Q: The target is the LXG domain-containing protein from Paenibacillus, and the binder is a nanobody. Residues are numbered sequentially along each chain.
Target sequence: MFGLSRANNDVKSLEAAQELLSALETLKGRLNTAFKDRVIDTGYYQSVRADTHSIEQTLRTFALHHERSYNRSVGFVERMQQQQPKGMLSK
Starting binder, the first parent sequence: QVQLQESGGGLVQAGGSLRLSCAGSGRTRFIFIMAWFRQAPGKEREFVSSISLKSGSTVYRDSVKGRFTIARDNAANAVYLQMNSLKPEDTAVYYCAAGIVSDEYDYWGQGTQVTVSS

Co-folded model of the target and the binder:
């Protein structure tokens, strides 16, 4: 069992999801500006907002899943380290 | 596991100012958002302000816009809430919260009391 290897994969996945969530916030801001400036109509605006919301919810679920997986892997390693004797032989 | 520690609460006269601090410790690598909530006696906890630790984007409850300012210190995994022009209705326990995605807060501090006397 390689908790550190799984934890490293969870880090990559979680950070990627967070970057994409940040990009969605930027997209929503530009979409709002385009709507306010009347570059796009209400129908287009509402449709893109709905699609963005769906993608956002998927990315949130993905990020939370990998956070939980990461915490399980790190918690397991910490419990193993706490079970090892401490003394003159440990650094 | 993330631990949040609030400080800076206290008693202040209406019109006065306070600055709240919240420091995160532990597994803080993935904290994406930090926020302040407040709860007055007999009321439900309510959102006050949030800041993205990634983009710096801020959100404020309408009733505090222009009076409260949230700021971040990413190196310390900390946020601050500068509260100006305080009103008696701002009296509450203020909670720091943090999460890995917007609008979901998995980590909470113990809270700090803010009391605004008229």
């Amino acid at each position: 069992m390689f908790g550190l290897s799984r934890a490293n994969n969870d880090v990559k996945s979680l950070e990627a999801a967070q970057e994409l969530l940040s990009a969605l916030e930027t997209l929503k801001g530009r979409l709002n500006t385009a709507f306010k400036d009347r570059v796009i109509d209400t129908g287009y605006y509402q449709s893109v907002r709905a699609d963005t919301h769906s993608i956002e919810q998927t990315l949130r679920t993905f990020a939370l899943h990998h956070e939980r997986s990461y915490n399980r892997s790190v918690g397991f390693v910490e419990r193993m380290q706490q079970q090892q004797p401490k003394g003159m032989l440990s650094k | 596991q993330v631990q949040l520690q609030e400080s800076g609460g206290g008693l202040v006269q209406a019109g006065g100012s306070l600055r709240l601090s919240c420091a995160g410790s532990g597994r803080t690598r993935f904290i994406f958002i930090m926020a302040w909530f407040r709860q007055a006696p007999g009321k439900e906890r309510e959102f006050v302000s949030s800041i993205s630790l990634k983009s710096g984007s801020t959100v404020y409850r309408d009733s505090v816009k222009g009076r409260f300012t949230i700021a971040r210190d990413n190196a310390a995994n900390a946020v601050y809430l500068q509260m100006n022009s305080l009103k008696p209705e701002d009296t509450a326990v203020y909670y720091c919260a943090a999460g890995i995605v917007s609008d979901e807060y998995d980590y909470w501090g113990q809270g700090t009391q803010v009391t605004v006397s008229s």
No one has measured binding here; the structures and the effects of each replacement all come from a prediction model. Trial 1 puts lysine in place of Arg27 and glycine in place of Tyr107. In the binder's CDR1, Arg27 lies against the target's Val74 and forms a salt bridge with its Glu78; in CDR3, Tyr107 hydrogen-bonds to the target's Glu67. What happens?

A: The variant is expected to be a much weaker binder, so the parent sequence stays. The model cannot place either new residue reliably. Glycine has no side chain to replace tyrosine's hydrogen bond, which may matter more than lysine, since that keeps the positive charge.

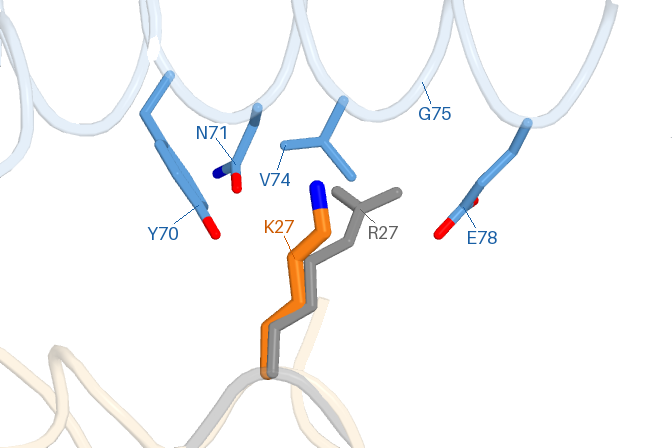
Lysine in place of Arg27, laid onto the earlier design's pose, near target residues Val74 and Glu78; the old side chain is gray, the new one orange and the target's residues blue. In every panel, a dashed line is a polar contact in that particular model; the text follows the consensus of the predictions, so the two can differ.

Q: Trial 2 is in CDR3: arginine in place of Ile100 and isoleucine in place of Val101. Ile100 sits against the target's Ala63, Leu64 and Glu67, with a backbone hydrogen bond to Gln18. Val101 touches the target's Leu21 and Arg60.

A: A much weaker binder is predicted, and the parent sequence is unchanged. Neither new residue has a dependable position. Arginine probably brings an unwelcome charge to the greasy surface of Ala63 and Leu64, though the pair was tested together.

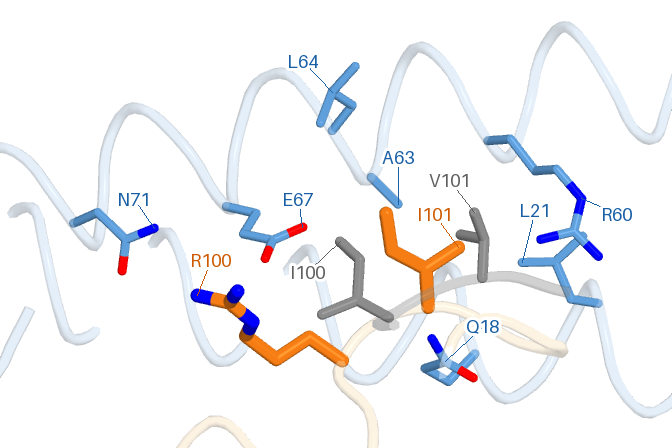
Arginine in place of Ile100 and isoleucine in place of Val101, near target residues Leu21, Arg60, Ala63 and Leu64.

Q: Trial 3 has valine in place of Phe30 and glutamine in place of Ser102. Phe30, in CDR1, covers the target's Val11, Leu14, Glu15 and Tyr70, and its backbone hydrogen-bonds to Gln18. Ser102, in CDR3, makes a backbone hydrogen bond to the target's Arg60.

A: Again the variant is expected to bind much more weakly, and it is not carried forward. The model gives no trustworthy contacts for either residue. Valine is smaller and has no aromatic ring, so it likely covers less of the surface that Phe30 filled.

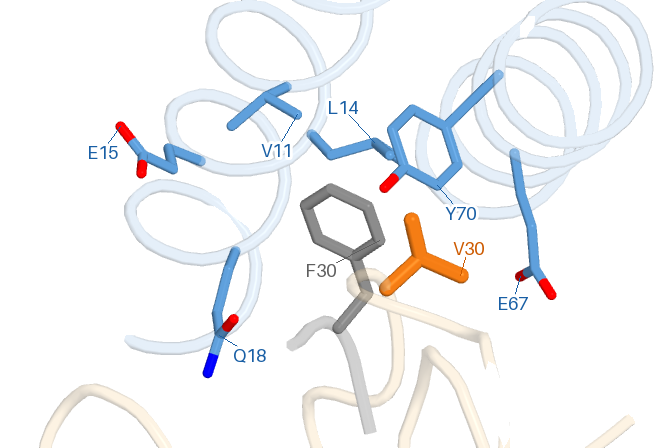
Valine in place of Phe30, near target residues Val11, Leu14, Glu15 and Tyr70.

Q: Trial 4 keeps a ring at that CDR1 position, with tyrosine in place of Phe30, and adds lysine in place of Asp103. Phe30's contacts are as before; Asp103, in CDR3, only grazes the target's Arg60.

A: This too is expected to be a much weaker binder, and the parent sequence holds. Both positions become uncertain in the model. Lysine would put a positive charge near the positive Arg60, a plausible cost, but tyrosine's share cannot be separated from it.

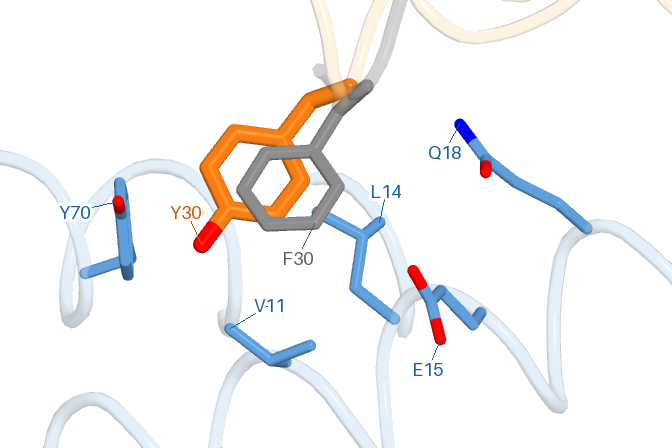
Tyrosine in place of Phe30, laid onto the earlier design's pose, near target residues Val11, Leu14, Glu15 and Tyr70.

Q: Trial 5 has tryptophan in place of Phe30 and glycine in place of Ile33. Both are in CDR1, but Ile33 has no steady contact with the target.

A: This variant is expected to be a much stronger binder and becomes the parent sequence, now with Trp30 and Gly33. Trp30 keeps all of Phe30's contacts, and the binder's Phe32, which already touched Gln18, now also reaches the target's Leu21, Ser22 and Glu25. Some contacts go: Arg27 with Val74, Lys54 with Glu19, and the salt bridge from Glu104 to Arg60. Tryptophan's larger aromatic surface may help, but glycine's part is unresolved.

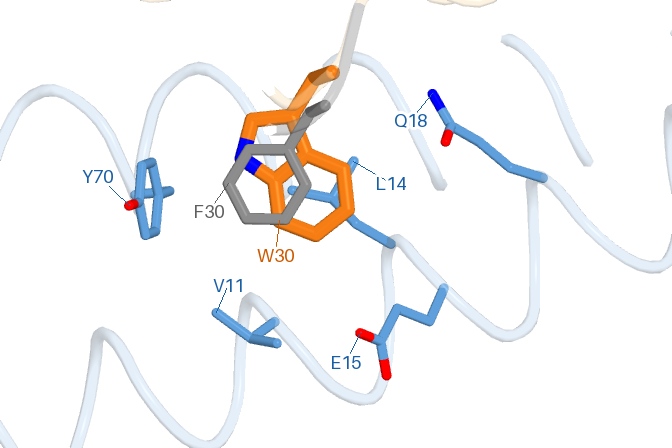
Tryptophan in place of Phe30, near target residues Val11, Leu14, Glu15 and Tyr70.

Q: Trial 6 puts glycine in place of Ser55 and serine in place of Asp106. Ser55, in CDR2, hydrogen-bonds to the target's Glu25; Asp106, in CDR3, only brushes Leu64.

A: The prediction is a much weaker binder, so the parent sequence remains. Gly55 merely skims Ser22 and Glu25, and Ser106 has no lasting contact. Elsewhere, Lys54 loses Gln18 and Glu104 loses Arg60. Glycine has no hydroxyl with which to replace serine's hydrogen bond, a likely part of the loss.

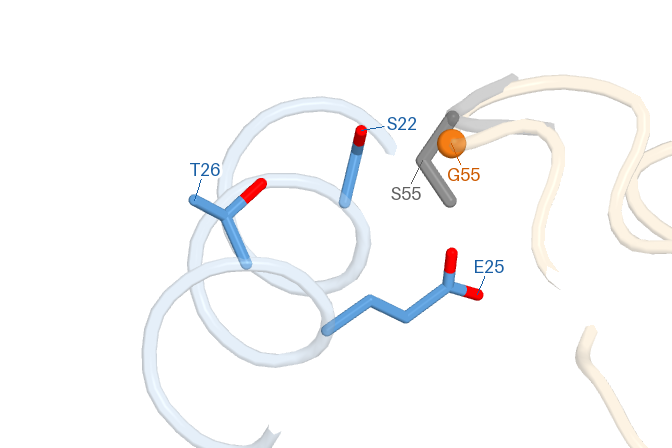
Glycine in place of Ser55, near target residues Ser22 and Glu25.

Q: Trial 7 combines lysine in place of Arg27 with histidine in place of Ser102. Arg27 now has only its salt bridge with the target's Glu78. Ser102 makes two kinds of hydrogen bond to Arg60, one of them through its backbone.

A: A much weaker binder is expected, and the replacements are dropped. The model settles on no clear position for either residue. Histidine is much bulkier than serine and may not fit beside Arg60; lysine's effect cannot be told apart.

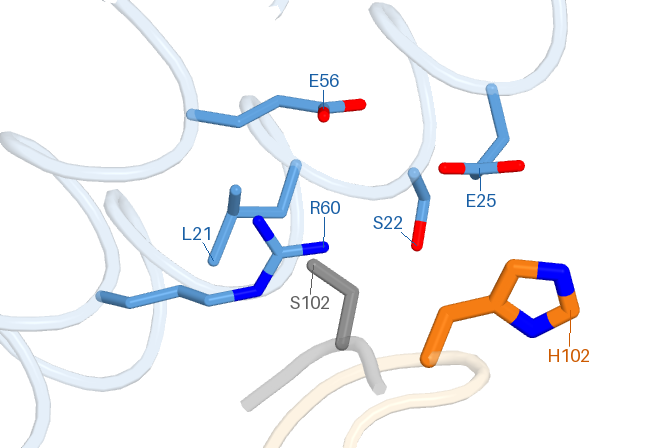
Histidine in place of Ser102, near target residues Leu21, Glu56 and Arg60.

Q: Trial 8 has lysine in place of Ser57 and phenylalanine in place of Val101. Ser57, in CDR2, has no steady contact; Val101 touches the target's Leu21 and Arg60.

A: The variant is predicted to bind far less well, leaving the parent sequence as it was. Its contacts cannot be read with confidence. Phenylalanine is probably too large for valine's place, though lysine may contribute.

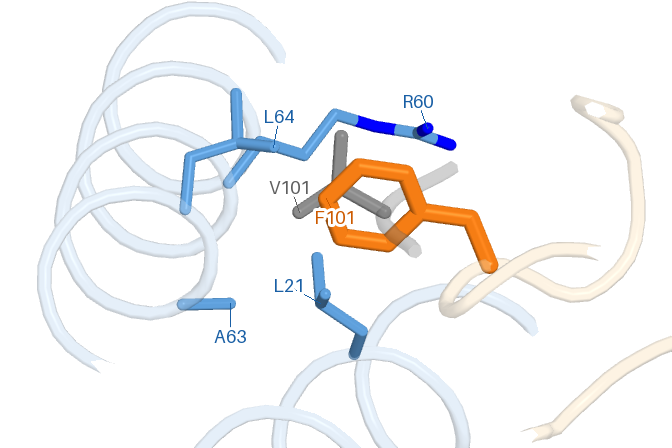
Phenylalanine in place of Val101, near target residues Leu21, Arg60 and Leu64.

Q: Trial 9 puts leucine in place of Phe32 and phenylalanine in place of Tyr107. Phe32, in CDR1, lies over the target's Gln18, Leu21, Ser22 and Glu25, while Tyr107 hydrogen-bonds to Glu67.

A: It is expected to be a much weaker binder, and neither replacement is kept. Both new residues are poorly defined in the model. Phenylalanine lacks the hydroxyl of tyrosine, and leucine lacks an aromatic ring; either loss could matter.

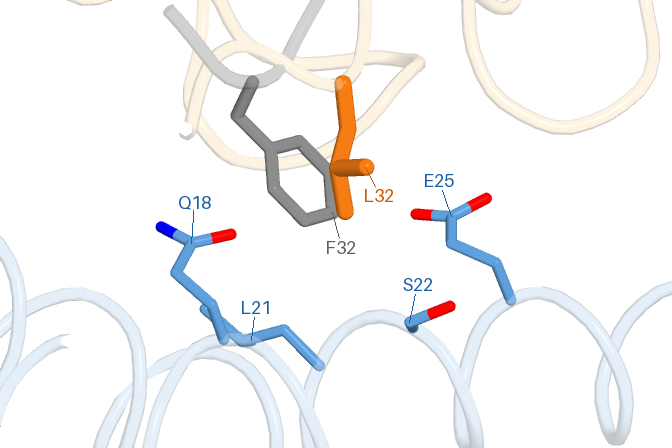
Leucine in place of Phe32, near target residues Gln18, Leu21, Ser22 and Glu25.

Q: Trial 10 makes two modest changes in CDR3: threonine in place of Ser102 and aspartate in place of Glu104. Ser102 has its two kinds of hydrogen bond to the target's Arg60, and Glu104 lies against that same arginine.

A: Even so, a much weaker binder is predicted, and the parent sequence stands. Thr102 keeps only the backbone hydrogen bond, and Asp104 just grazes Arg60 and Leu64. Lys54 loses Gln18, and the binder's Asp106 comes near Glu67, where like charges should repel. Aspartate's shorter side chain probably reaches Arg60 less well.

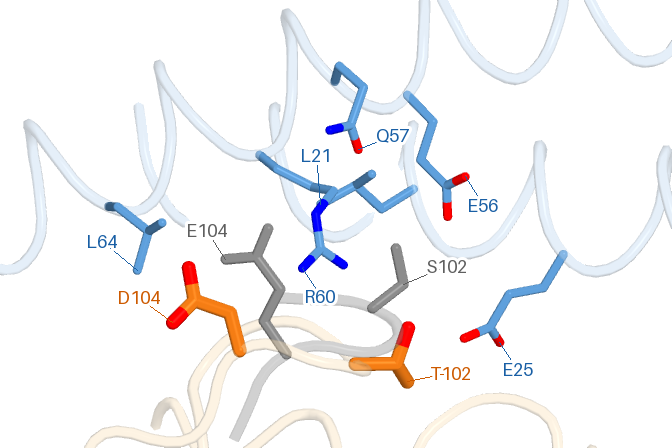
Threonine in place of Ser102 and aspartate in place of Glu104, near target residues Arg60 and Leu64.

Q: Trial 11 returns to CDR1, with phenylalanine in place of Trp30, and adds asparagine in place of Ser52 in CDR2. Trp30 covers the target's Val11, Leu14, Glu15 and Tyr70, with a backbone hydrogen bond to Gln18. Ser52 hydrogen-bonds to Glu25.

A: The variant is expected to be a much weaker binder and is set aside. Yet both new residues keep the listed contacts. Ser55 loses its hydrogen bond to Glu25 and Asp103 its salt bridge with Arg60, while Glu104 regains one there. Phenylalanine offers less aromatic surface, but these contacts do not fully explain so large a drop.

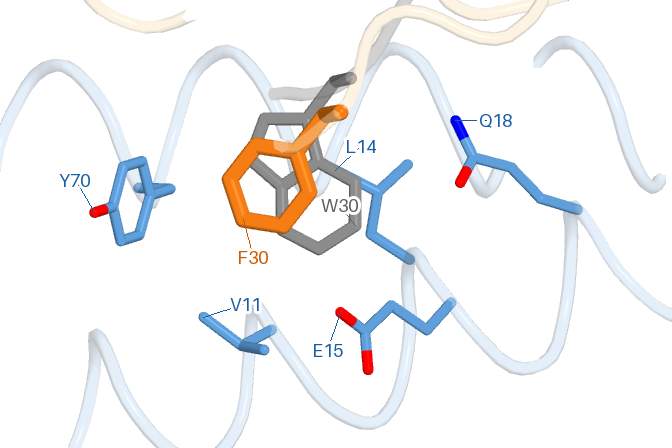
Phenylalanine in place of Trp30, near target residues Val11, Leu14, Glu15 and Tyr70.

Q: Trial 12 has aspartate in place of Ser52 and valine in place of Ile100. Ser52 hydrogen-bonds to the target's Glu25; Ile100 sits against Ala63, Leu64 and Glu67 and hydrogen-bonds to Gln18 through its backbone.

A: Much weaker binding is predicted, so the parent sequence does not change. Neither residue is placed reliably. Aspartate would set a negative charge near the negative Glu25, a likely penalty; valine, slightly smaller than isoleucine, may also fill its site less well.

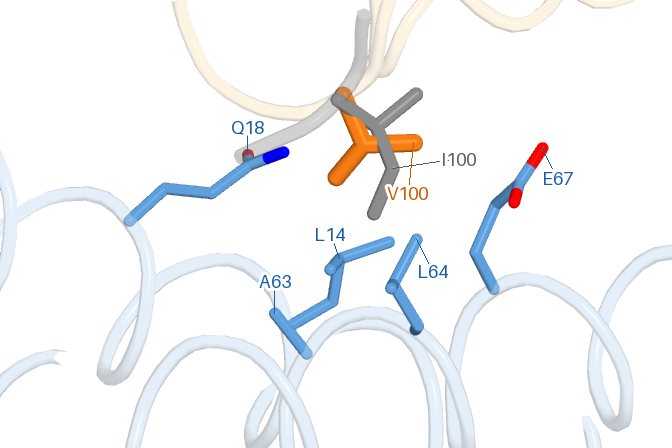
Valine in place of Ile100, near target residues Ala63, Leu64 and Glu67.

Q: Trial 13 puts methionine in place of Trp30 and aspartate in place of Ser102. Trp30 has the same broad contacts as before, and Ser102 its hydrogen bonds to the target's Arg60.

A: This is expected to be a much weaker binder, and it goes no further. The modelled positions are unreliable. Methionine is nonpolar but not aromatic, which may be the trouble. A negative charge near Arg60 might have been thought helpful, so aspartate's role is unclear.

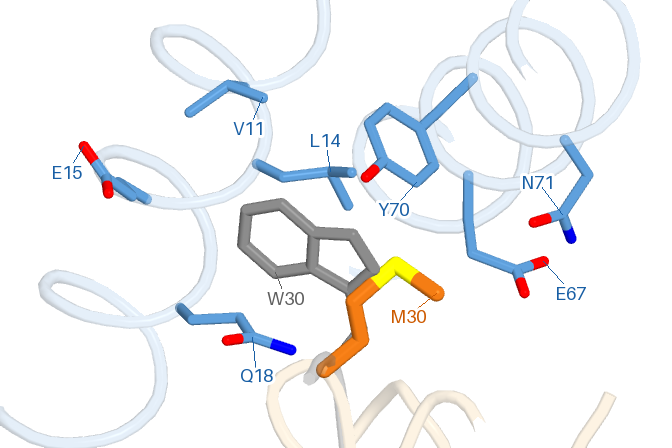
Methionine in place of Trp30, laid onto the earlier design's pose, near target residues Val11, Leu14, Glu15 and Tyr70.

Q: Trial 14 has isoleucine in place of Ser55 and aspartate in place of Ile100. Ser55 hydrogen-bonds to the target's Glu25, and Ile100 has its contacts with Ala63, Leu64 and Glu67.

A: The outcome is a much weaker predicted binder, with the parent sequence retained. No clear contacts emerge for the new residues. Aspartate probably suits neither the nonpolar patch nor the nearby negative Glu67, while isoleucine cannot replace serine's side-chain hydrogen bond.

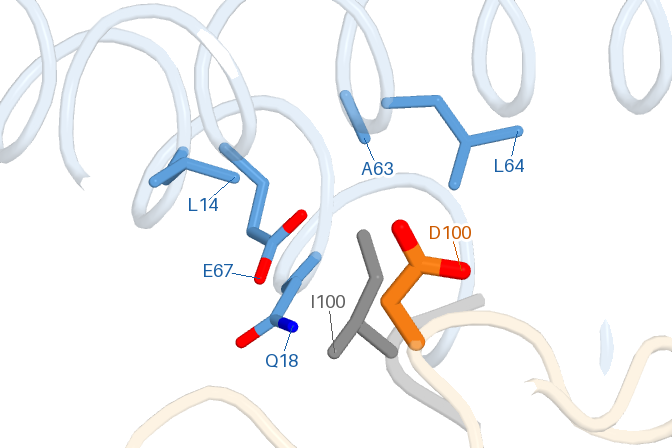
Aspartate in place of Ile100, laid onto the earlier design's pose, near target residues Ala63, Leu64 and Glu67.

Q: Trial 15 pairs phenylalanine in place of Trp30 with arginine in place of Ile100. These two residues cover neighboring parts of the target, Trp30 around Val11 and Tyr70, Ile100 around Ala63 and Leu64.

A: A much weaker binder is expected, and the parent sequence is kept. The model is unsure of both positions. Arginine's charge is again a likely poor match for the nonpolar patch, but the loss cannot be assigned to it alone.

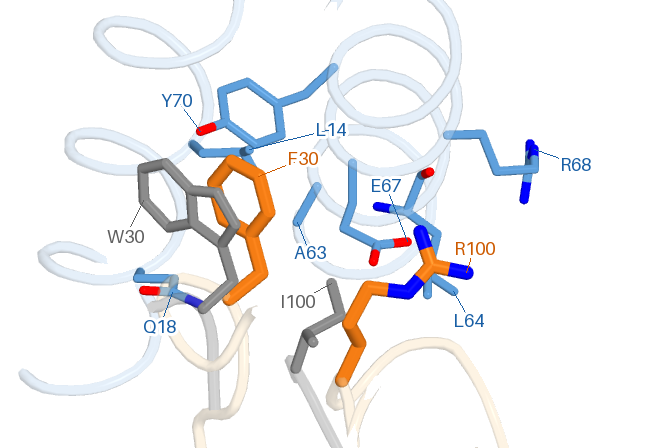
Phenylalanine in place of Trp30 and arginine in place of Ile100, laid onto the earlier design's pose, near target residues Leu14, Ala63, Leu64 and Tyr70.

Q: Trial 16 puts glutamine in place of Arg29 and glycine in place of Ser55. Arg29, in CDR1, rests on the target's Val11; Ser55 hydrogen-bonds to Glu25.

A: The variant is expected to be a weaker binder, though the drop is smaller than a collapse, and the parent sequence stays. Gln29 barely meets Tyr70, and Gly55 barely meets Ser22. Losing serine's hydrogen bond and arginine's contact may both count.

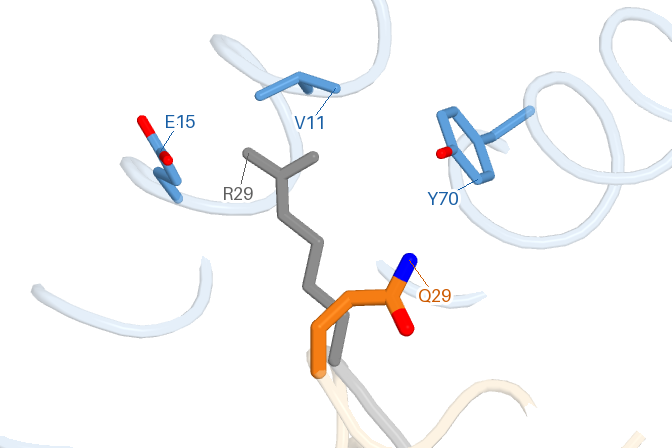
Glutamine in place of Arg29, near target residues Val11, Glu15 and Tyr70.

Q: Trial 17 has isoleucine in place of Ser57 and isoleucine in place of Glu104. Ser57 has no steady contact, while Glu104 lies against the target's Arg60.

A: It is expected to be a stronger binder, a plain gain, and becomes the parent sequence with Ile57 and Ile104 added. Ile57 now rests against Glu25, whereas Ile104 only skims Arg60. The new CDR2 contact may help, but the contacts do not show why giving up a negative charge beside Arg60 is tolerated.

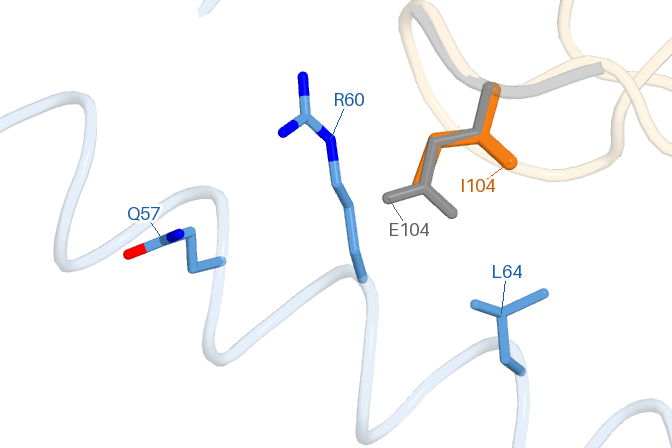
Isoleucine in place of Glu104, near target residues Arg60 and Leu64.

Q: Trial 18 puts isoleucine in place of Trp30 and isoleucine in place of Val101. Trp30 keeps its broad contacts, and Val101 now touches the target's Leu21, Arg60 and Leu64.

A: Predicted binding is much weaker, and the parent sequence is unchanged. Neither isoleucine has a dependable position. Losing tryptophan's aromatic surface is a likely reason, though the Val101 change came with it.

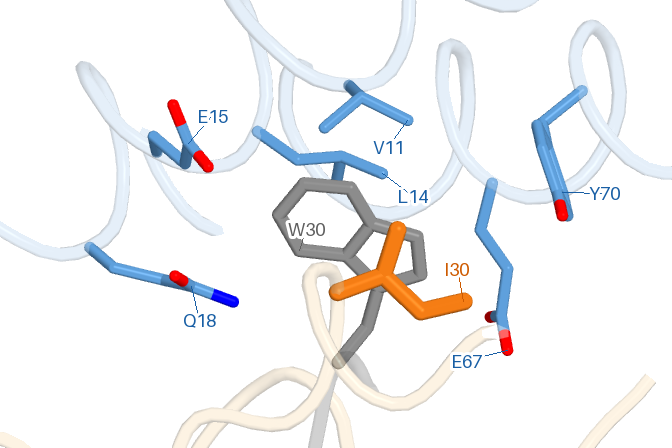
Isoleucine in place of Trp30, near target residues Val11, Leu14, Glu15 and Tyr70.

Q: Which design is best overall?

A: The parent sequence from trial 17, which differs from the start by Trp30, Gly33, Ile57 and Ile104. It is expected to be a much stronger binder than the start, with moderate confidence in its modelled interface.
Best design: QVQLQESGGGLVQAGGSLRLSCAGSGRTRWIFGMAWFRQAPGKEREFVSSISLKSGITVYRDSVKGRFTIARDNAANAVYLQMNSLKPEDTAVYYCAAGIVSDIYDYWGQGTQVTVSS

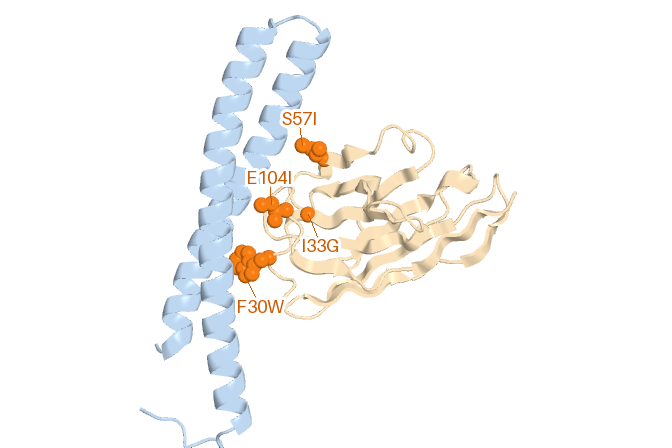
The whole final complex, with the target pale blue, the binder pale orange and the side chains that differ from the start as orange spheres.

Q: What does this target want from a binder?

A: The predictions favor a large aromatic side chain at position 30, against Val11, Leu14, Glu15 and Tyr70. Tryptophan fares best; valine, tyrosine, methionine, isoleucine and a return to phenylalanine all appear in much weaker variants, always with a second replacement. Phe32 adds aromatic cover over Gln18, Leu21, Ser22 and Glu25.

In CDR3, the predictions favor keeping Ile100 and Val101 against the nonpolar patch around Leu21, Ala63 and Leu64. Charge at position 100 looks risky, and even close relatives at either position came with large losses. Small Ser102 suits Arg60, and Tyr107 suits Glu67 through its hydrogen bond.

Around the target's acidic residues, the model favors Arg27 near Glu78, Arg29 near Glu15, and the hydroxyls of Ser52 and Ser55 near Glu25. Ile57 may add contact there, and position 104 accepts isoleucine, at least alongside Ile57. It seems wise to avoid negative charge near Glu25 or Glu67 and positive charge near Arg60. Because every trial changed two residues, these remain preferences to test one at a time.